# Single-residue changes in a nanobody against a DUF2795 domain-containing protein

## The starting design

The starting design is a nanobody (VHH) modelled against two helical stretches of a DUF2795 domain-containing protein from Intrasporangiaceae. All structures and binding outcomes here are computational predictions, and none has been measured.

Target sequence: MTDEEVRRMTMVHPAPGTTGDRADGSLAADLADLRLVLADQSFPARQDDLIAACLGRGTPSRLCCRLAKLSREAVYDDLGQVLADVEAAALATG

Starting nanobody: DVQLQASGGGSVQAGGSLRLSCVASQNISSFLSMGWYRQVPGSQRERVALIYDDSISYAGSVEGRFTISRDNAKNSIYLQMNNLKPEDSAVYYCRALLEEIYWGQGTQVTVSS

Structure prediction before any mutation:
């Protein structure tokens, strides 16, 4: 077992799943960018509304892909709830 | 570089309460988000409660029982956990979002029936 797998959290044996975060190293930046891109979005909103706003601004496809992972059935009351779900979905895949 | 120190875990009987604390090494008013995740061995980490600006999001399984709060003066967030159930047993991780996502070391919560 390499030290890489167990050195997460600076405690000798960090929490599982930290290595999986490697694939999503831009998540923090994407959350910050989504916050700006969707700043004027009207709520309540659904995934389709959010993707349409993202596409309408010509934003990088990576941001729209983050939104594409959201539930089609969810209804969001504000931007913070959107960002929380984007984050949770990204961290679950790691 | 942000360091997060979580505390307040322990063992409690079902129906009991616990209060988790997480202290950050720098001013939390500048963070985009803070909150709590939890993990049971063999499962992926699960969102418990997150604060983005003034918006709070809870996992459905804890809504109405858990309350997240923030005290900027103490650079801390808290998770008040009431009416605890055995399925709430997990390691609870504090996390903060700034230029990166930062994690605390976790604190164990064990709820016995």
């Amino acid at each position: 077992m390499t030290d890489e797998e167990v050195r997460r959290m600076t405690m000798v044996h960090p929490a599982p799943g930290t290595t999986g975060d490697r694939a999503d190293g831009s998540l923090a930046a994407d959350l910050a960018d989504l916050r700006l891109v969707l700043a004027d979005q009207s709520f309540p909103a659904r995934q389709d509304d959010l993707i349409a706003a993202c596409l309408g601004r010509g934003t990088p496809s990576r941001l729209c892909c983050r939104l594409a992972k959201l539930s089609r059935e969810a209804v969001y009351d504000d931007l913070g709830q959107v960002l929380a779900d984007v984050e949770a979905a990204a961290l679950a895949t790691g | 570089d942000v360091q997060l120190q979580a505390s307040g875990g322990g063992s409690v009987q079902a129906g009991g309460s616990l209060r988790l604390s997480c202290v950050a090494s720098q001013n939390i008013s500048s963070f985009l988000s803070m909150g709590w995740y939890r993990q049971v061995p063999g499962s992926q980490r699960e969102r418990v409660a997150l604060i983005y600006d003034d918006s709070i999001s809870y996992a459905g399984s804890v809504e109405g029982r858990f309350t997240i709060s923030r005290d900027n003066a103490k650079n801390s967030i808290y998770l008040q956990m009431n009416n605890l159930k055995p399925e709430d047993s997990a390691v609870y991780y504090c996390r903060a979002l700034l230029e990166e996502i930062y994690w605390g070391q976790g604190t164990q919560v064990t709820v016995s029936s």

Residues are numbered sequentially along each chain, not by an antibody scheme.

On the first stretch, the binder's Leu32, Leu97 and Ile101 pack against target residues between Leu27 and Arg35, and its Asp53 forms a salt bridge with Arg35. On the second, the binder's CDR2 covers Gly80, Leu83 and Ala84, while its Tyr37, Tyr52 and Arg95 converge on Glu87. The framework also reaches the target's Asp21, Asp85, Ala88, Leu91 and Ala92.

Each candidate carries one change and is compared with the parent, the best design up to that point.

## D53S

D53S, in CDR2, is inferior to the parent by the score. The binder's Asp53 pairs with the target's Arg35, whereas the shorter, neutral serine hardly reaches it. New packing between the binder's Leu32 and the target's Leu31 apparently does not make up for the lost salt bridge.

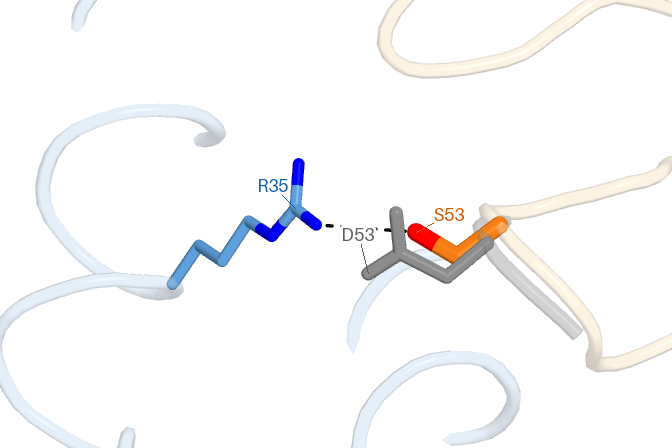
D53S beside the target's Arg35, with the old side chain in gray, the new one in orange and target residues in blue. In every panel, a dashed line is a polar contact in that particular model; some don't hold up in repeat predictions, and the text doesn't count them.

## S57Y

The CDR2 change S57Y is expected to hurt binding severely. The binder's Ser57 only grazes the target's Ala84, and with tyrosine there the complex has no reliable predicted pose. A large ring may not fit so close to the helix.

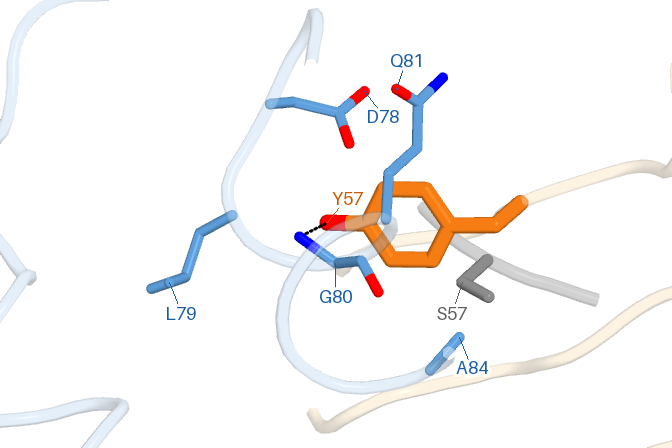
S57Y with the target's Asp78, Leu79, Gly80, Gln81 and Ala84.

## R95I

By the score, R95I in CDR3 is far inferior. The binder's Arg95 both lies against the target's Glu87 and forms a salt bridge with it. Isoleucine has neither the reach nor the charge to do the same, which probably explains why no dependable binding arrangement emerges.

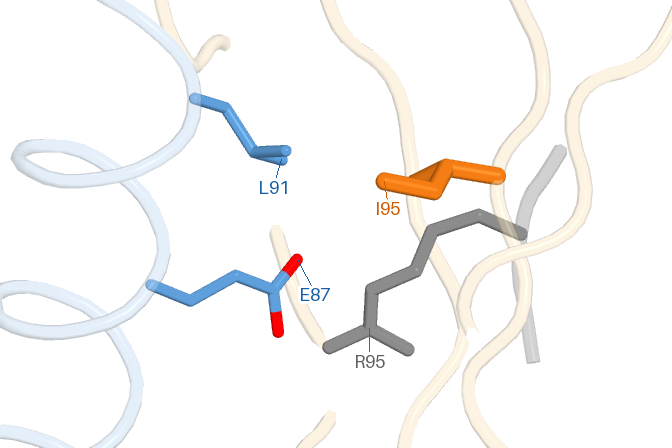
R95I with the target's Glu87 and Leu91.

## S57F

S57F is also expected to hurt badly. Phenylalanine replaces the binder's light touch on the target's Ala84 and, like tyrosine, leaves the docking uncertain. The shared result points to the bulky ring, rather than tyrosine's hydroxyl, as the likely problem.

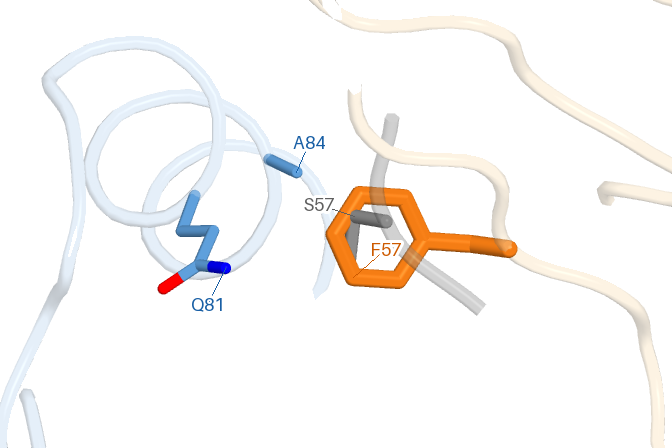
S57F with the target's Gln81 and Ala84.

## Y52D

The candidate with Y52D, in CDR2, is far inferior by the score. The binder's Tyr52 lies across the target's Gly80, Leu83 and Ala84 and hydrogen-bonds to Glu87. With aspartate, the binder cannot be placed with confidence. It gives up the ring's broad surface and may also bring a negative charge near Glu87.

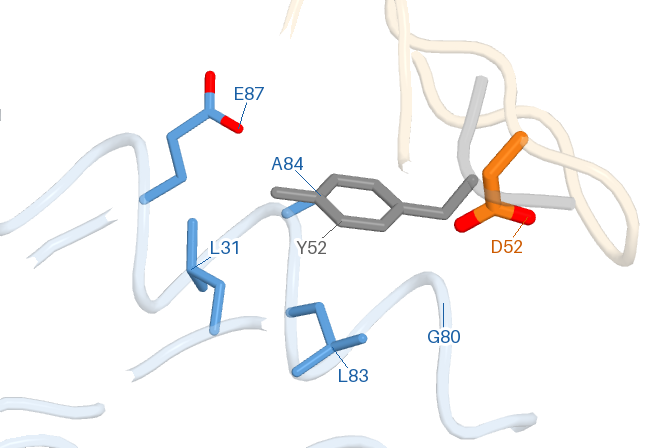
Y52D laid onto the parent's pose, with the target's Leu31, Gly80, Leu83, Ala84 and Glu87.

## S33P

In CDR1, S33P is expected to hurt greatly. The binder's Ser33 makes only marginal contact with the target's Glu87, so lost contacts do not explain why the proline candidate lacks a credible pose. Proline restricts the backbone and removes an amide hydrogen, which could disturb the binder's local structure.

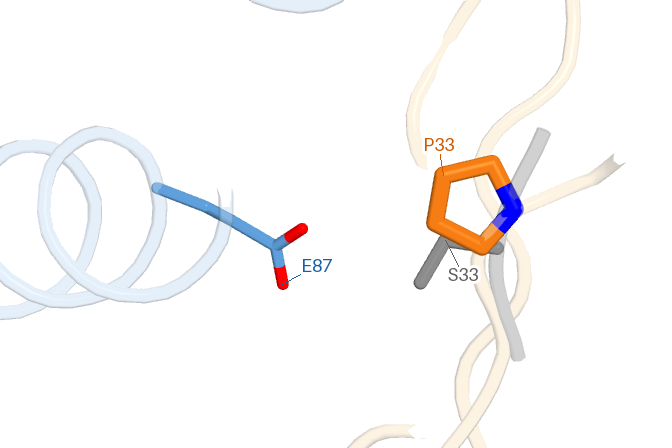
S33P laid onto the parent's pose, beside the target's Glu87.

## D53Q

D53Q leaves the candidate far inferior by the score. Glutamine can form hydrogen bonds but cannot reproduce the salt bridge to the target's Arg35, and the predicted complex is unreliable. Both neutral replacements suggest that the charge matters, although the contacts do not show why glutamine fares worse than serine.

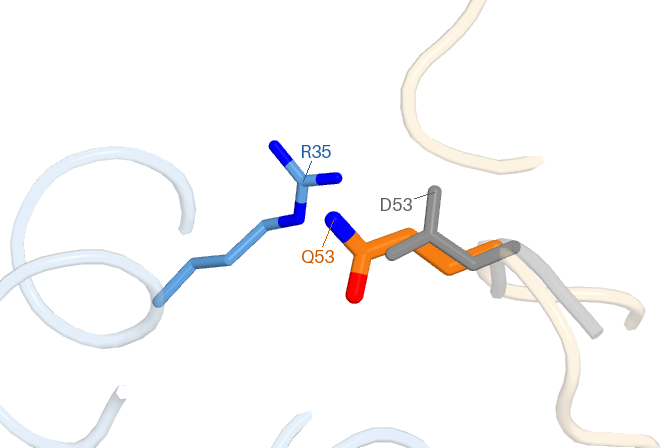
D53Q laid onto the parent's pose, beside the target's Arg35.

## S57N

S57N is superior to the parent by the score. Where serine only brushes the target's Ala84, asparagine packs against Gln81 and Ala84 and hydrogen-bonds to Gln81. The pose shifts, and the binder's Ser55 and the backbone of its Ile56 also gain hydrogen bonds to Gln81. A compact amide seems to supply extra reach and polar contacts without the bulk of a ring. This candidate becomes the parent.

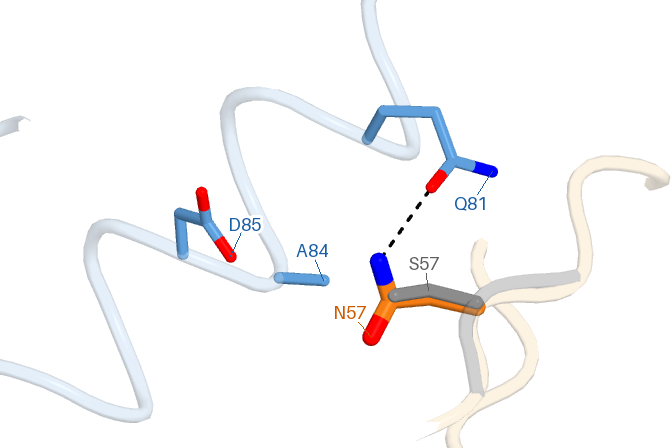
S57N with the target's Gln81, Ala84 and Asp85.

## Y52F

Y52F is expected to hurt binding relative to the new parent. Phenylalanine keeps the packing on the target's Gly80, Leu83 and Ala84 but has no hydroxyl to bond with Glu87. The binder also loses hydrogen bonds from Tyr37 to the target's Glu87 and from Ser55 and the Ile56 backbone to the target's Gln81, while its Ile101 gains packing on Glu87. The hydroxyl thus appears to steady a wider polar network.

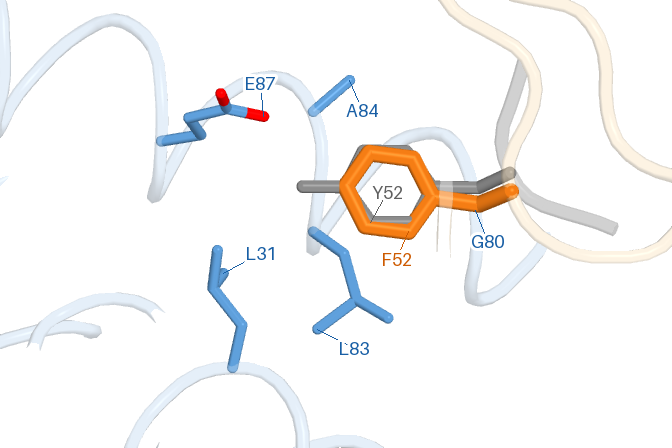
Y52F with the target's Leu31, Gly80, Leu83, Ala84 and Glu87.

## Y52I

With Y52I, the candidate is far inferior by the score. Isoleucine is hydrophobic, but it offers neither a flat face for the target's Gly80, Leu83 and Ala84 nor a hydrogen bond for Glu87, and no trustworthy pose results. The milder loss with phenylalanine suggests that aromatic shape matters beyond hydrophobicity.

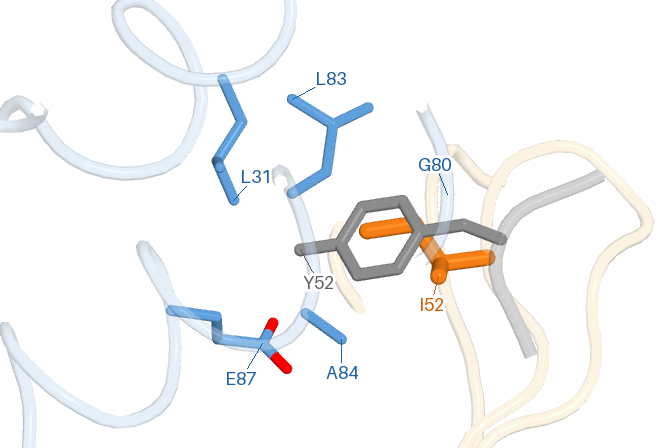
Y52I with the target's Leu31, Gly80, Leu83, Ala84 and Glu87.

## Y52N

A large loss is predicted for Y52N, which is far inferior by the score. Asparagine can donate a hydrogen bond, but it is probably too short to cover the target's helix and reach Glu87 as tyrosine does. Placement is again uncertain, so negative charge is unlikely to be the whole explanation for the aspartate result.

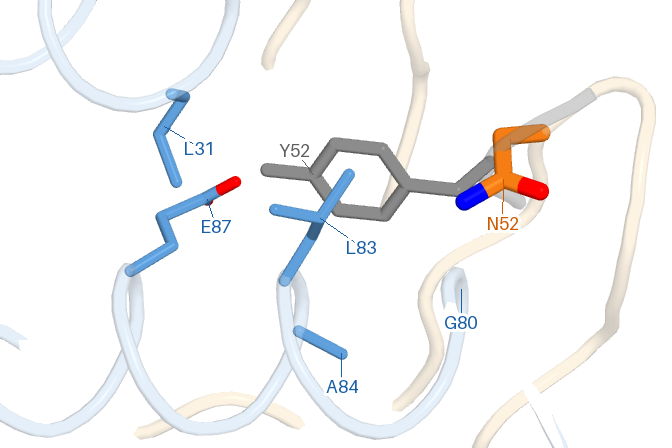
Y52N laid onto the parent's pose, with the target's Leu31, Gly80, Leu83, Ala84 and Glu87.

## L50R

L50R, in CDR2, is expected to hurt considerably. The binder's Leu50 makes a nonpolar contact with the target's Ala84, and the arginine candidate has no well-defined pose. Although the target's Asp85 and Glu87 are nearby, a long, charged side chain may be hard to accommodate against alanine's methyl group.

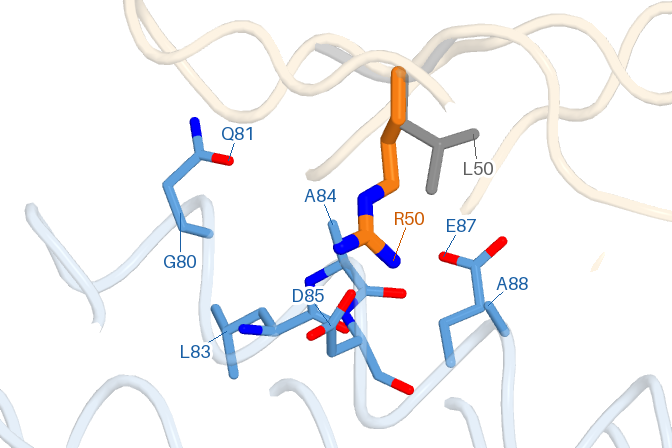
L50R laid onto the parent's pose, with the target's Gly80, Gln81, Leu83, Ala84, Asp85, Glu87 and Ala88.

## S55M

The score places S55M, also in CDR2, as far inferior to the parent. The binder's Ser55 sits against the target's Gly80 and hydrogen-bonds to both Gln81 and the loop residue Asp78. Methionine lacks the hydroxyl and needs more room, and either difference could explain the absence of a convincing pose.

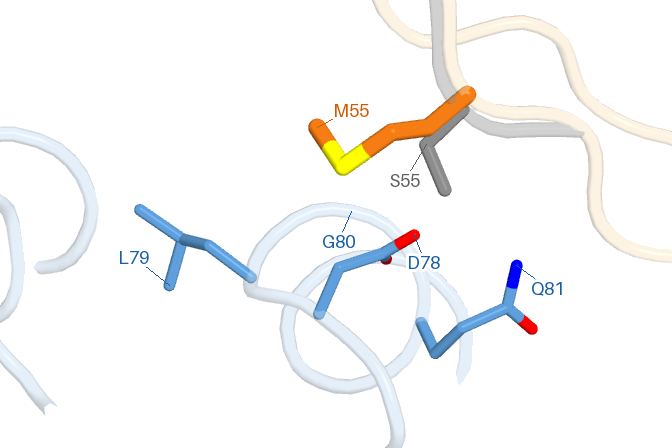
S55M laid onto the parent's pose, with the target's Asp78, Leu79, Gly80 and Gln81.

## L97I

The CDR3 change L97I is expected to help. The binder's Leu97 packs on the target's Ala28 and Leu31, whereas isoleucine keeps only Ala28, so the contacts do not account for the gain. Branching closer to the backbone may suit the local shape of CDR3, but that is conjecture. This candidate, which retains S57N, becomes the parent.

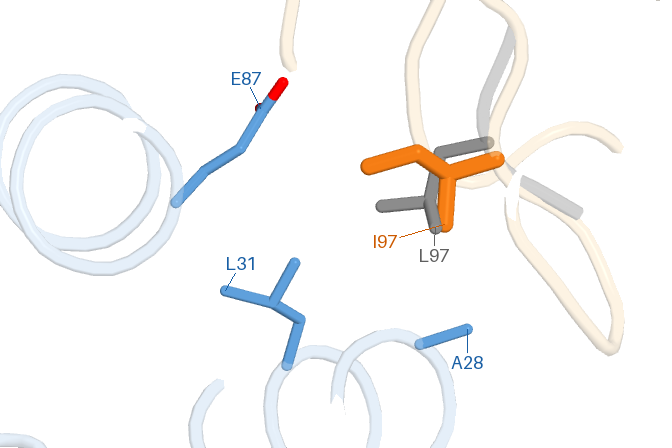
L97I with the target's Ala28, Leu31 and Glu87.

## E100L

E100L, in CDR3, is about level with the parent by the score. Glutamate and leucine alike only skim the target's Ala28, which suggests that this position is too peripheral for the difference in chemistry to matter. The parent keeps Glu100.

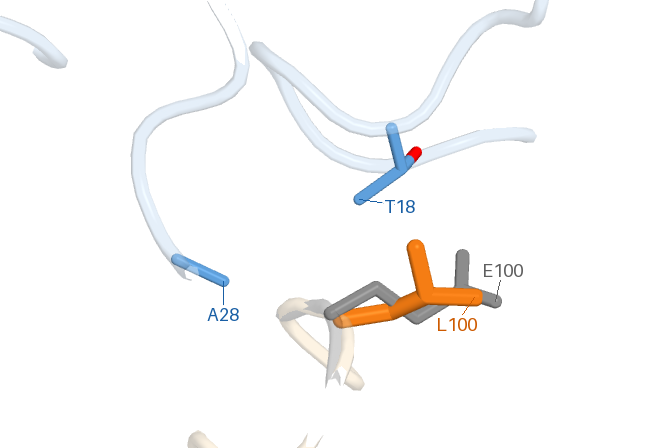
E100L with the target's Thr18 and Ala28, the parent laid onto the candidate's pose.

## Y52R

Y52R is expected to hurt binding substantially. Arginine could in principle pair with the target's Glu87, but the modelling finds no secure pose. Its flexible chain is probably a poor substitute for a rigid ring over Gly80, Leu83 and Ala84, in keeping with the other nonaromatic replacements.

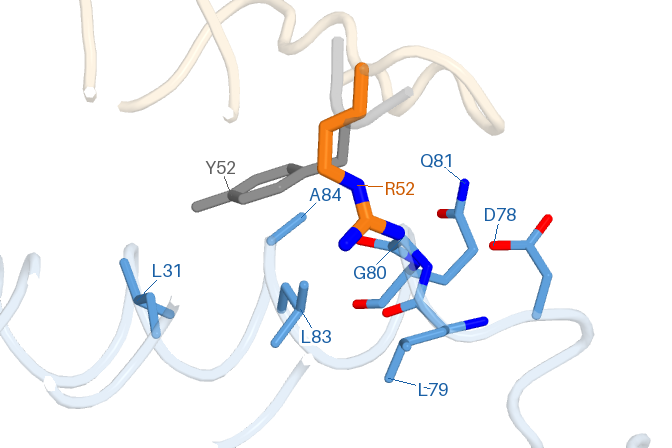
Y52R laid onto the parent's pose, with the target's Leu31, Asp78, Leu79, Gly80, Gln81, Leu83 and Ala84.

## The final design

The best design combines S57N and L97I. It is far superior to the starting design by the score, and its interface is predicted with confidence.

Final nanobody: DVQLQASGGGSVQAGGSLRLSCVASQNISSFLSMGWYRQVPGSQRERVALIYDDSINYAGSVEGRFTISRDNAKNSIYLQMNNLKPEDSAVYYCRAILEEIYWGQGTQVTVSS

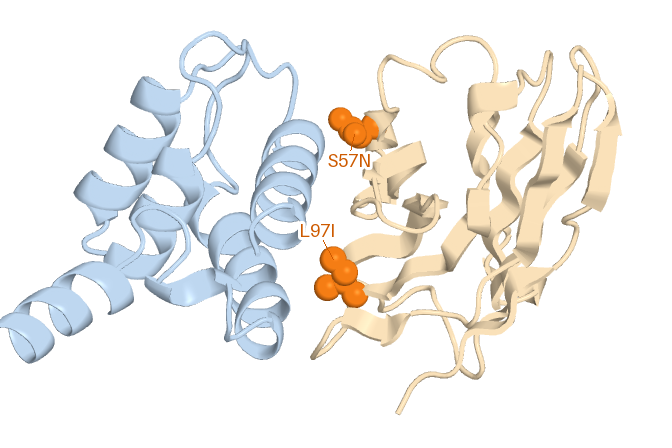
The final complex, with the target in pale blue, the binder in pale orange and the changed side chains, Asn57 and Ile97, as orange spheres.

## What the target wants from a binder

The predictions favor a binder whose CDR2 fits closely along the target helix from Gly80 to Glu87. Tyrosine is preferred at binder position 52, with its ring over the target's Gly80, Leu83 and Ala84 and its hydroxyl at Glu87. Beside it, the binder's Leu50 gives a nonpolar contact with Ala84, and the compact, polar Ser55 and Asn57 engage the target's Gln81, with Ser55 also reaching Asp78.

Complementary charges are favored at two sites: the binder's Asp53 opposite the target's Arg35, and its Arg95 opposite Glu87. Isoleucine is preferred to leucine at binder position 97, over the target's Ala28, while position 100 accepts glutamate or leucine. The framework residues Tyr37, Gln44, Arg47 and Trp103 extend the interface along the target's helix to Ala92, though none is varied here.

On the binder, the predictions argue against replacing Tyr52, neutralizing Asp53 or Arg95, and introducing aromatic rings at 57, methionine at 55, arginine at 50 or proline at 33.